The target is a ChrR-like cupin domain-containing protein from Oxalobacteraceae. Its site combines an arginine-rich helix with exposed hydrophobic side chains, neighbouring strands and a proline-rich loop.

Target sequence: MQRDTLVYCNSADLPWVPWALPGATFKLLHADPDSGRFSLMIRLAAGIEAPRHRHVGAVEGCVLSGGFYYDDQPDVWFGQGFYLLERAGAVHRPVSPQGAEMFALYQGAVEGLDAAGNVTGRIDCTWHMRAWRLHAANARRRRQNGTTSS

The starting design is an 80-residue helical minibinder: MIEYTKEDLEELLEMAKYAGPPFAIGYIGFAVGEELPFSPEEVYKSIDKKKGKEKEEAEKAFSEILIKVIKKRIEEKEKE

Folding the sequences together gives this model.
């Protein structure tokens, strides 16, 4: 039985789990550790400002609600319906005053940068798979545990 | 109320070291922030108002506090 050519889910059935940013959550739609690609639903709380970071590979996204802007391009508002393609190597810092929900496809890691531009950390395909496994499993245990055992 | 297992806590610790302070404080704060004697949300707001190296230092400091909480919980699990 082989279903390798079709992968699907209804994202409404997936839990929102904590992401790397305070006030941000994600759903893991798909991850391929061999290629390093991963697809997320992302939800940003109002007022969130992401740290400065670089995308190792291209990122494609579509804003589903709310919106954001980049701190170096404050005149361009990326609201509902906007499609974005960020080329590999893009460095930016998104700001979402009212919050946002979006789909994003990453073709590589997100690297956090310090003020000098040095990589200080990363979240890649494998990191997201680990975070998902950890937090989704805990969410499932909470739903199934009707009686405190300890 | 769900508690993380020892293995979950070890995974959190490894993920925090790999991701680094700017990425670690959010998901670790979700996992263990209720055990702190202060509101993690107030700390996040304070950090967000900072710029440059001051912000980087605050992120590092907070991640170190959260990591100590994780390590303490691992030690507690080892005694059970």
């Amino acid at each position: 039985m082989q279903r390798d050519t079709l992968v699907y889910c209804n994202s409404a059935d997936l839990p929102w789990v904590p992401w790397a940013l305070p006030g941000a959550t994600f759903k893991l739609l798909h991850a391929d550790p061999d290629s390093g690609r991963f697809s997320l639903m992302i939800r940003l709380a109002a007022g969130i400002e992401a740290p400065r970071h670089r995308h190792v590979g291209a990122v494609e996204g579509c804003v589903l609600s709310g919106g954001f802007y980049y701190d170096d391009q404050p005149d361009v508002w990326f609201g509902q319906g906007f499609y974005l393609l960020e080329r590999a190597g893009a460095v930016h810092r998104p700001v979402s005053p009212q919050g946002a929900e979006m789909f994003a496809l990453y073709q590589g890691a997100v690297e956090g940068l310090d003020a000098a531009g040095n990589v200080t950390g990363r979240i890649d395909c494998t990191w997201h798979m680990r975070a998902w496994r950890l937090h989704a499993a805990n969410a499932r245990r909470r739903r199934q545990n009707g009686t405190t055992s300890s | 109320m769900i508690e993380y297992t020892k293995e979950d806590l070890e995974e959190l610790l490894e993920m925090a070291k790999y991701a680094g302070p700017p990425f670690a404080i959010g998901y670790i704060g979700f996992a263990v922030g209720e055990e702190l004697p202060f509101s993690p949300e107030e700390v996040y707001k304070s950090i967000d108002k900072k710029k440059g190296k001051e912000k980087e230092e605050a992120e590092k400091a907070f991640s170190e506090i959260l990591i100590k909480v994780i390590k303490k919980r691992i030690e507690e699990k080892e005694k059970e």

All structures and binding outcomes here are computed, not measured.

Initially, binder helix 1 lies along target W127, R130 and L134, while binder F23 sits between target L21 and the strands bearing V110 and I123. Each round mutates the template, meaning the best binder so far.

Round 1 tests L12F/A19Q. L12 rests against target L134, while A19 touches target W127 and shares a backbone hydrogen bond with R122. With both introduced, predicted affinity falls, and the template stays. F12 still meets L134 and Q19 bonds to the R122 backbone, but position 19 leaves W127 and binder Y18 loses target R122 and D124. The added bulk may displace the end of helix 1.

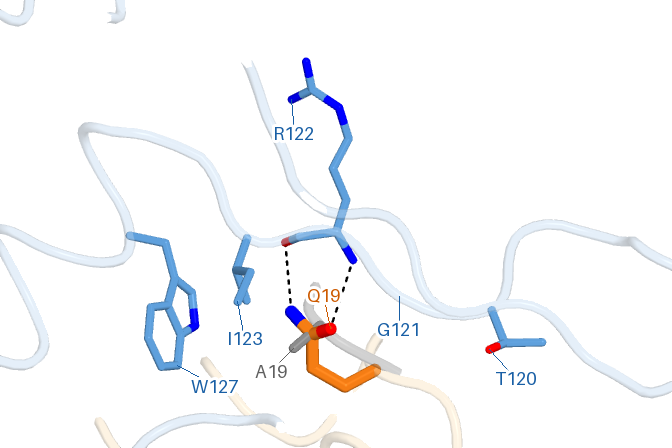
A19Q beside target G121, R122 and W127, with the old side chain gray, the new one orange and target residues blue. Each close-up shows one of several predicted models, with close polar atoms joined by dashes; some don't hold up in repeat predictions, and the text doesn't count them.

Round 2 tests E14Q/A19D. E14 only grazes target R130, and A19 adjoins target R122 and W127. The variant's predicted binding falls far short of the template's. No reliable pose emerges, though a carboxylate could plausibly be costly against an aromatic ring and a strand backbone.

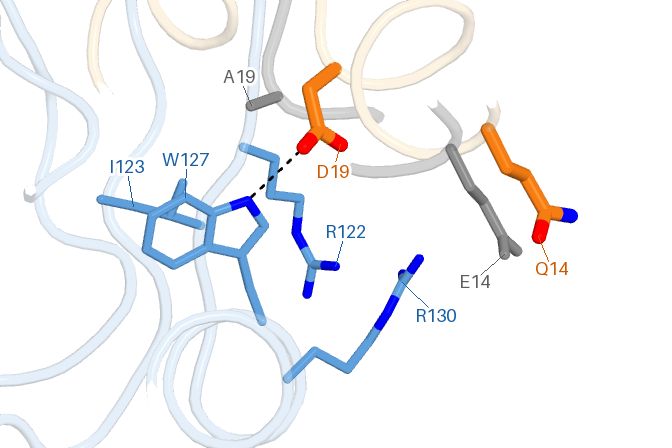
E14Q/A19D with target R122, W127 and R130.

In round 3, the binder is changed by E56D in helix 4, where the glutamate touches target D114 and hydrogen-bonds to the A115 backbone. What follows is enhanced predicted binding, and this becomes the template. D56 keeps the bond and adds packing on A115. The shorter side chain may fit this loop well enough to offset the nearby negative charge of D114.

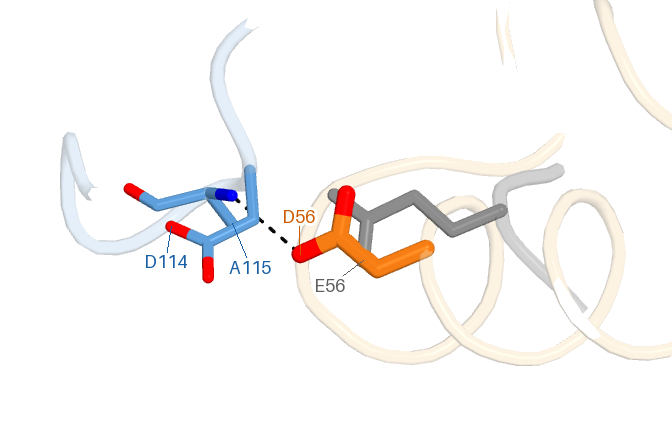
E56D with target D114 and A115.

Round 4 tests A31G, at a helix 2 residue that skims target H135. With glycine introduced, predicted affinity holds steady, and the template is unchanged. G31 has no lasting target contact, suggesting that the methyl group contributes little.

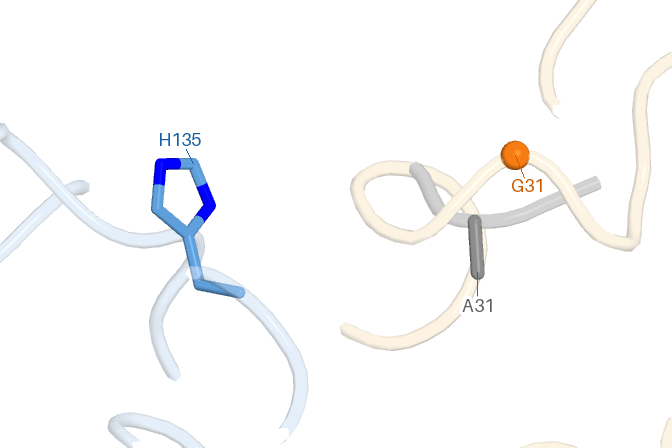
A31G with target H135.

Round 5 tests E11F/Y27E. E11 forms a salt bridge with target R130, while Y27 lies against target W127, A131 and H135, hydrogen-bonding to the histidine. The variant underperforms the template in predicted binding. F11 touches R130 without pairing its charge, and E27 retains only W127. Either loss could be responsible.

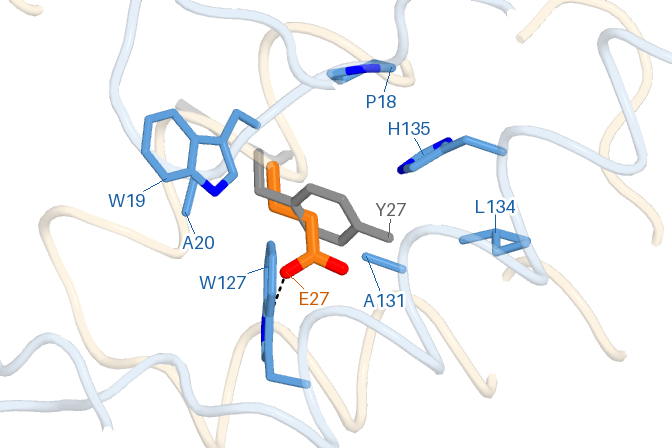
Y27E with target W127, A131 and H135.

In round 6, L12A/A31K changes the leucine against target L134 and the alanine near target H135. Impaired binding is predicted, so the pair is dropped. A12 hardly reaches L134, K31 finds no steady partner, and binder Y27 loses its bond to H135. Thinner hydrophobic packing is a likely cost, although the lysine may contribute.

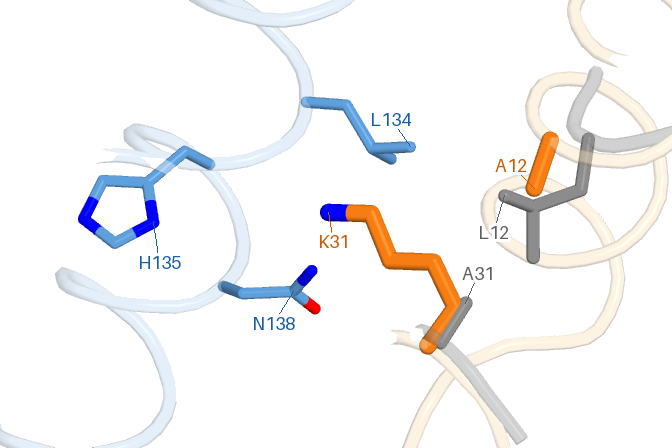
L12A/A31K with target L134, H135 and N138.

Round 7 tests D8W/A19Y. D8 touches target L134, and A19 sits by target R122 and W127. With these aromatics introduced, predicted affinity drops far below the template's. The binder cannot be placed with confidence, so crowding along helix 1 is only a possible explanation.

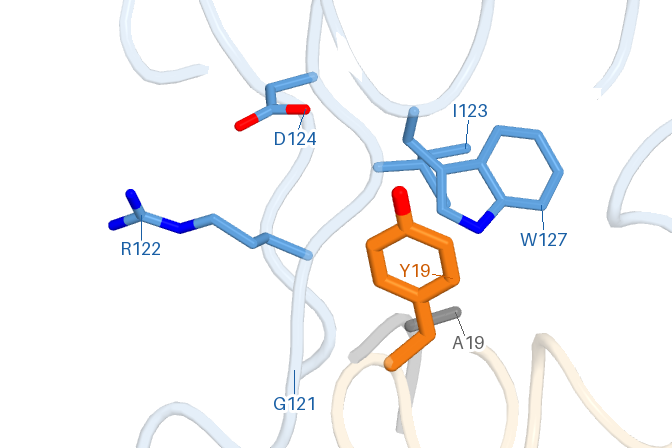
A19Y laid onto the earlier design's pose, with target R122, D124 and W127.

Round 8 tests F30L/D56Q. F30 covers target P18, and D56 holds target D114 and A115. The variant's modelled binding trails the template's. L30 still meets P18, while Q56 trades the A115 backbone bond for one to D114. Removing the like-charge pairing may not repay that lost bond, or leucine may cover proline less well than a ring does.

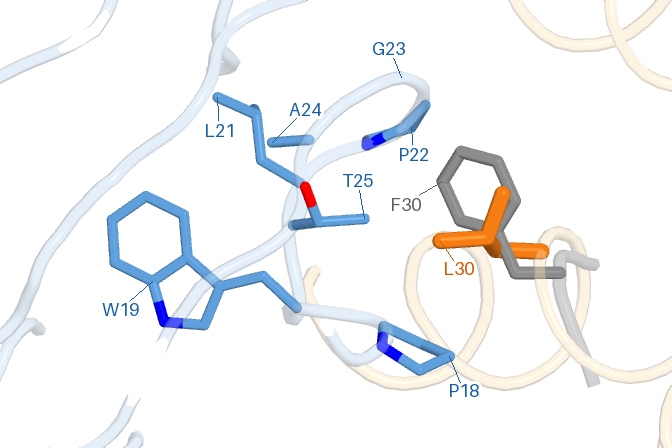
F30L with target P18 and neighbouring residues through T25.

In round 9, A19Y/F30T changes the alanine by target R122 and W127 and the ring on target P18. Weaker predicted binding follows, and the template stays. Both new residues keep those partners, but binder Y18 loses hydrogen bonds to target R122 and D124, and binder M15 loses its bond to W127. Tyrosine seems to fit at its neighbours' expense, though the threonine's share is unresolved.

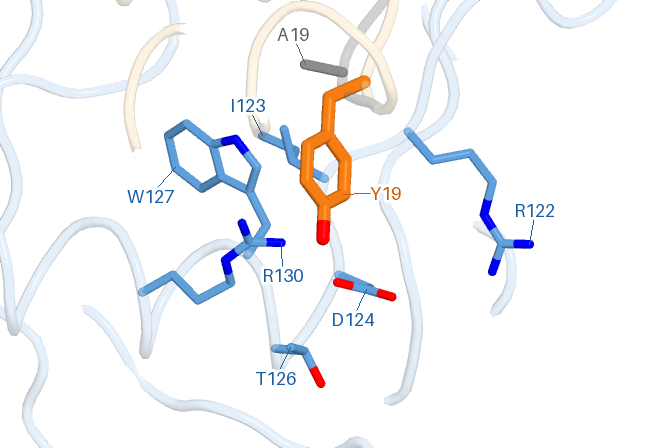
A19Y with target R122, D124, W127 and R130.

Round 10 tests E11K/Y44I. E11 pairs with target R130, and Y44 in helix 3 leans on target P22. With both introduced, computed affinity falls steeply from the template's. There is no dependable pose, but lysine facing an arginine-rich helix suggests repulsion, perhaps compounded by losing the aromatic ring.

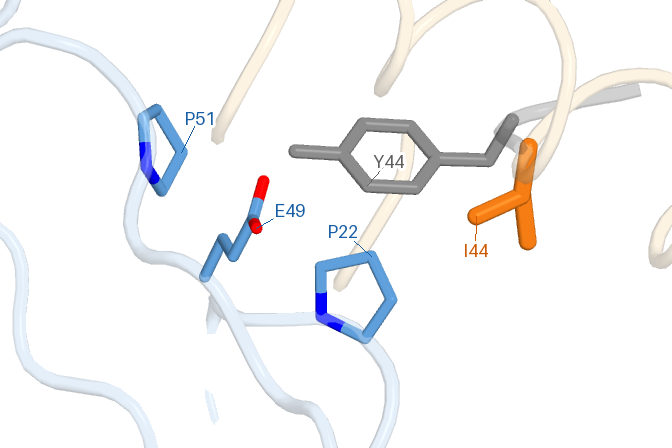
Y44I laid onto the earlier design's pose, with target P22, E49 and P51.

Round 11 tests Y44L/G52V. Y44 contacts target P22, and G52, in a binder loop, brushes target A115. The variant is predicted to bind less well than the template. L44 retains P22 and V52 packs against A115, so the contacts do not explain the decline.

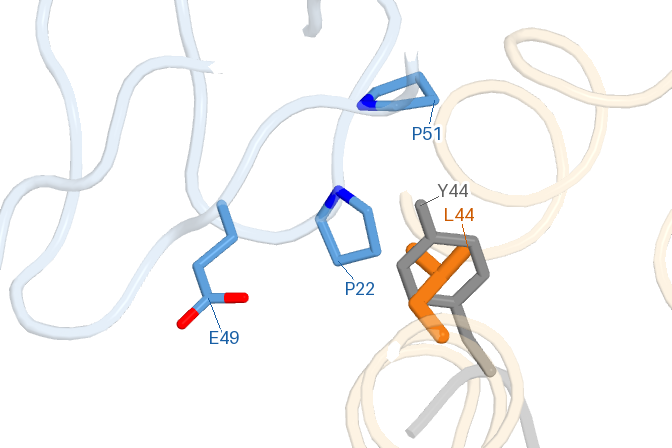
Y44L with target P22, E49 and P51.

In round 12, L12W/G20H changes the leucine on target L134 and a loop glycine just within reach of target T120 and G121. The predicted result is impaired binding, and neither is kept. W12 adds target H135 and H20 hydrogen-bonds to T120, but binder M15 and Y18 lose backbone-mediated bonds to target W127 and R122. The larger residues may gain their contacts by unseating helix 1.

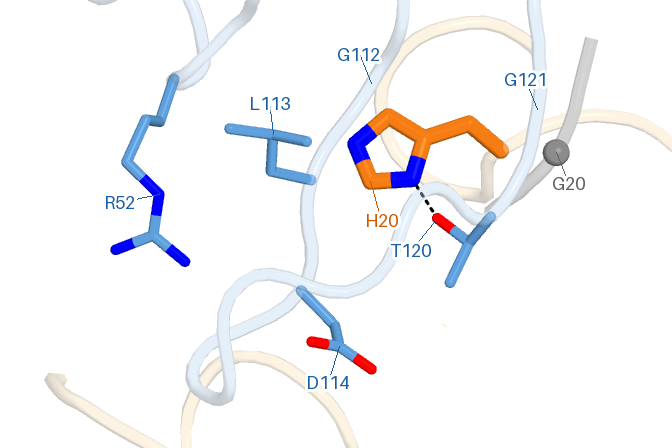
G20H with target G112, L113, T120 and G121.

Round 13 tests M15W/Y44L. M15 nestles among target W127, R130 and A131, and Y44 meets target P22. With this pair introduced, predicted affinity falls far below the template's. L44 keeps P22, but W15 shifts toward target L134, giving up both packing and hydrogen bonding with W127. The milder decline with Y44L in round 11 casts suspicion on the rigid tryptophan without isolating it.

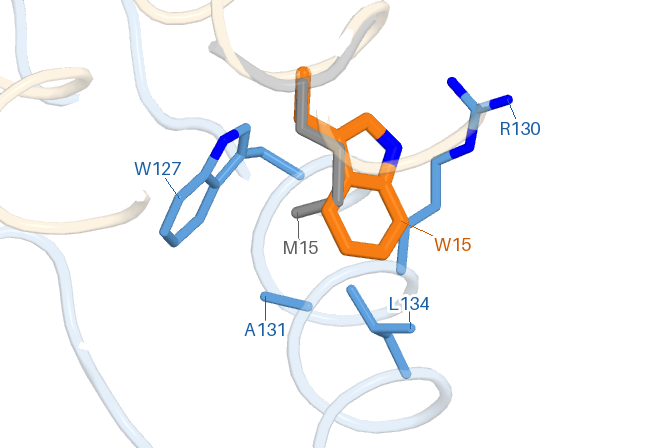
M15W with target W127, R130, A131 and L134.

Round 14 tests E11R/A19R, replacing the salt-bridge partner of target R130 and the alanine beside target R122 and W127. The variant greatly underperforms the template in predicted binding. Its placement is uncertain, but both mutations bring bulk and positive charge toward target arginines, which probably repel them.

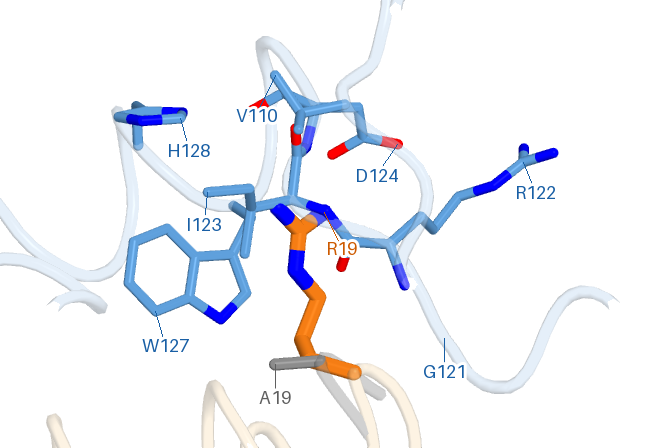
A19R laid onto the earlier design's pose, with target R122, D124 and W127.

In round 15, the binder is changed by F30H/E59R. F30 lies on target P18, while E59 has no stable target contact. Enhanced binding is predicted, and both mutations join the template. H30 keeps P18, touches target G23 and A24 and hydrogen-bonds to the A24 backbone, while R59 reaches target P51. The gain could come from a ring that also offers a polar bond, from arginine's reach, or from both.

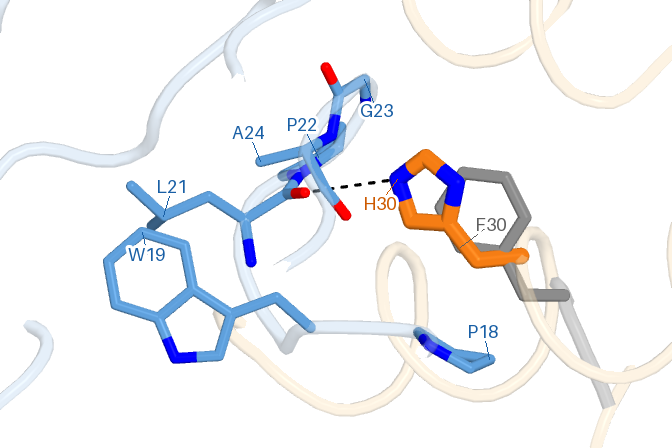
F30H with target P18, G23 and A24.

Round 16 tests Y18H, where the tyrosine touches target D124 and W127 and hydrogen-bonds to the aspartate. With histidine introduced, expected affinity is about level, so the template keeps Y18. H18 preserves the bond and the W127 contact, suggesting that a smaller polar ring can do the same job.

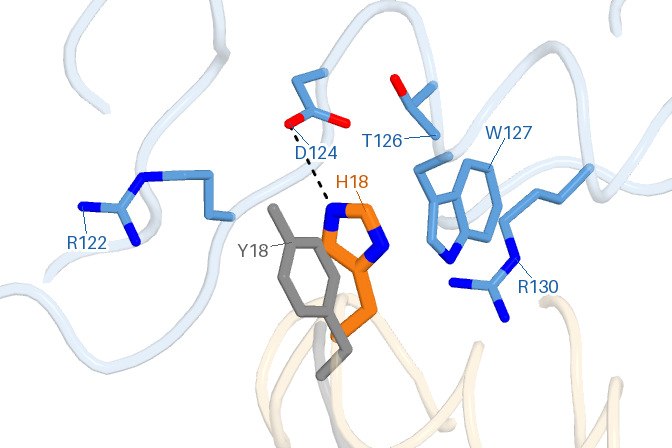
Y18H with target R122, D124 and W127.

Round 17 tests D8E/Y18Q. D8 touches target L134, and Y18 engages target D124 and W127. The variant outperforms the template in predicted binding and replaces it. E8 forms a salt bridge with target R141, while Q18 bonds to D124 and the target R122 backbone. Binder E11 and E14 also gain salt bridges to target R133 and R130. Better charge pairing and a flexible amide may both help, but their effects cannot be separated.

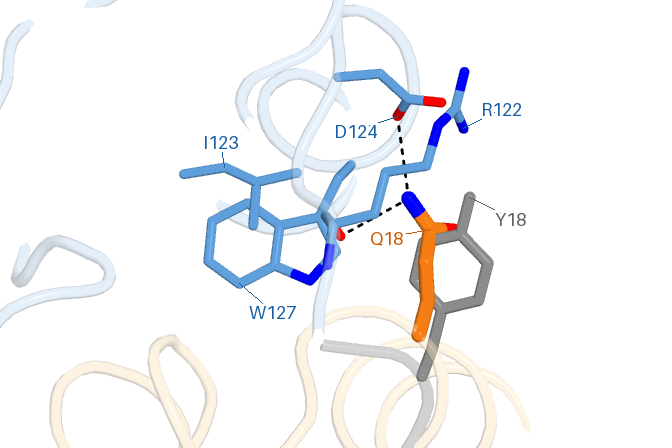
Y18Q with target R122, I123, D124 and W127.

In round 18, G20A/Y27F changes the glycine skirting target T120 and G121 and the tyrosine that contacts target P18 and W127 and bonds to the W19, A131 and H135 backbones. Predicted binding suffers, and the template stays. Binder A20 adds no contact and F27 retains only W127. The missing hydroxyl probably helps anchor the ring, though alanine could also strain the loop.

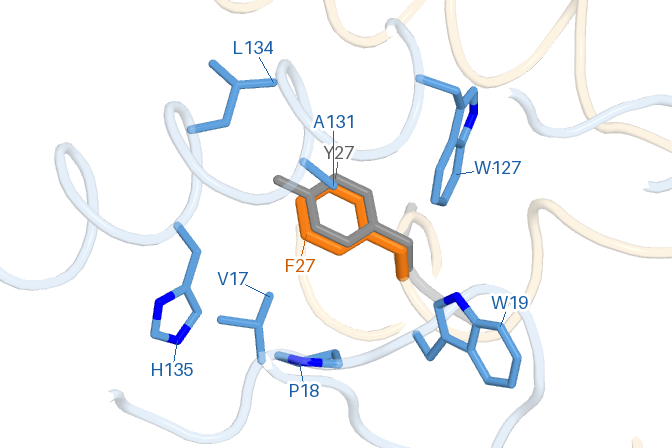
Y27F with target P18, W127, A131 and H135.

Round 19 tests E35D/V69T, in helices 2 and 4, where neither residue consistently meets the target. With both introduced, predicted affinity is essentially unchanged, and the template is retained. The replacements also stay clear of the target, which likely explains the neutral result.

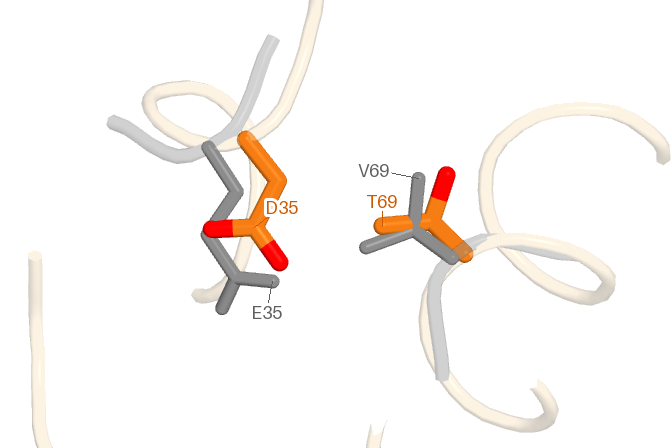
E35D/V69T, with no target residue close enough to draw.

The best design comes from round 17 and carries D8E/Y18Q/F30H/E56D/E59R. It has a confidently modelled interface and is predicted to bind far better than the starting design.

Its sequence is: MIEYTKEELEELLEMAKQAGPPFAIGYIGHAVGEELPFSPEEVYKSIDKKKGKEKDEARKAFSEILIKVIKKRIEEKEKE

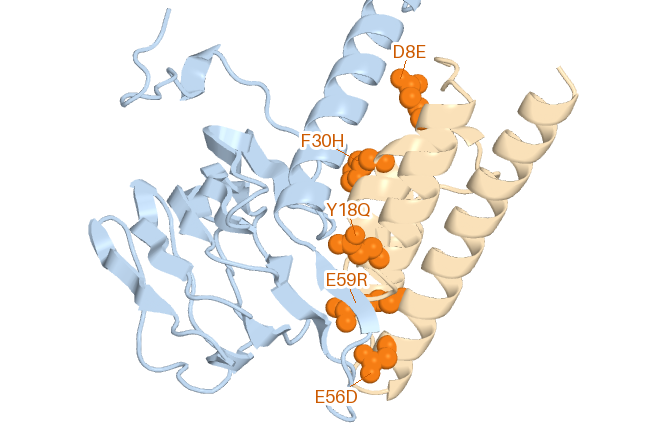
The whole final complex, with the target pale blue, the binder pale orange and side chains that differ from the start as orange spheres.

For this target, the predictions favor an acidic helix 1 with compact hydrophobic contacts. Binder E8, E11 and E14 pair with target R141, R133 and R130, while binder L12, M15 and A19 cover the stretch from target W127 to L134. Position 18 suits a hydrogen-bond donor for target D124, and position 27 suits tyrosine, which both packs and bonds. Binder P22 and F23 lie against the target strands, although no mutation tests their importance.

Around this core, the favored design places binder H30 and Y44 on target P18 and P22, binder R59 on target P51, and a short aspartate at 56 against the target A115 backbone. Only E56D shows its benefit in isolation. Every unfavorable variant carries paired mutations, so the cautions are inferences: avoid positive charge at binder position 11, enlarging A19 or G20, resizing L12, tryptophan at 15, removing the Y27 hydroxyl, and replacing the rings at 30 and 44 with non-aromatic side chains.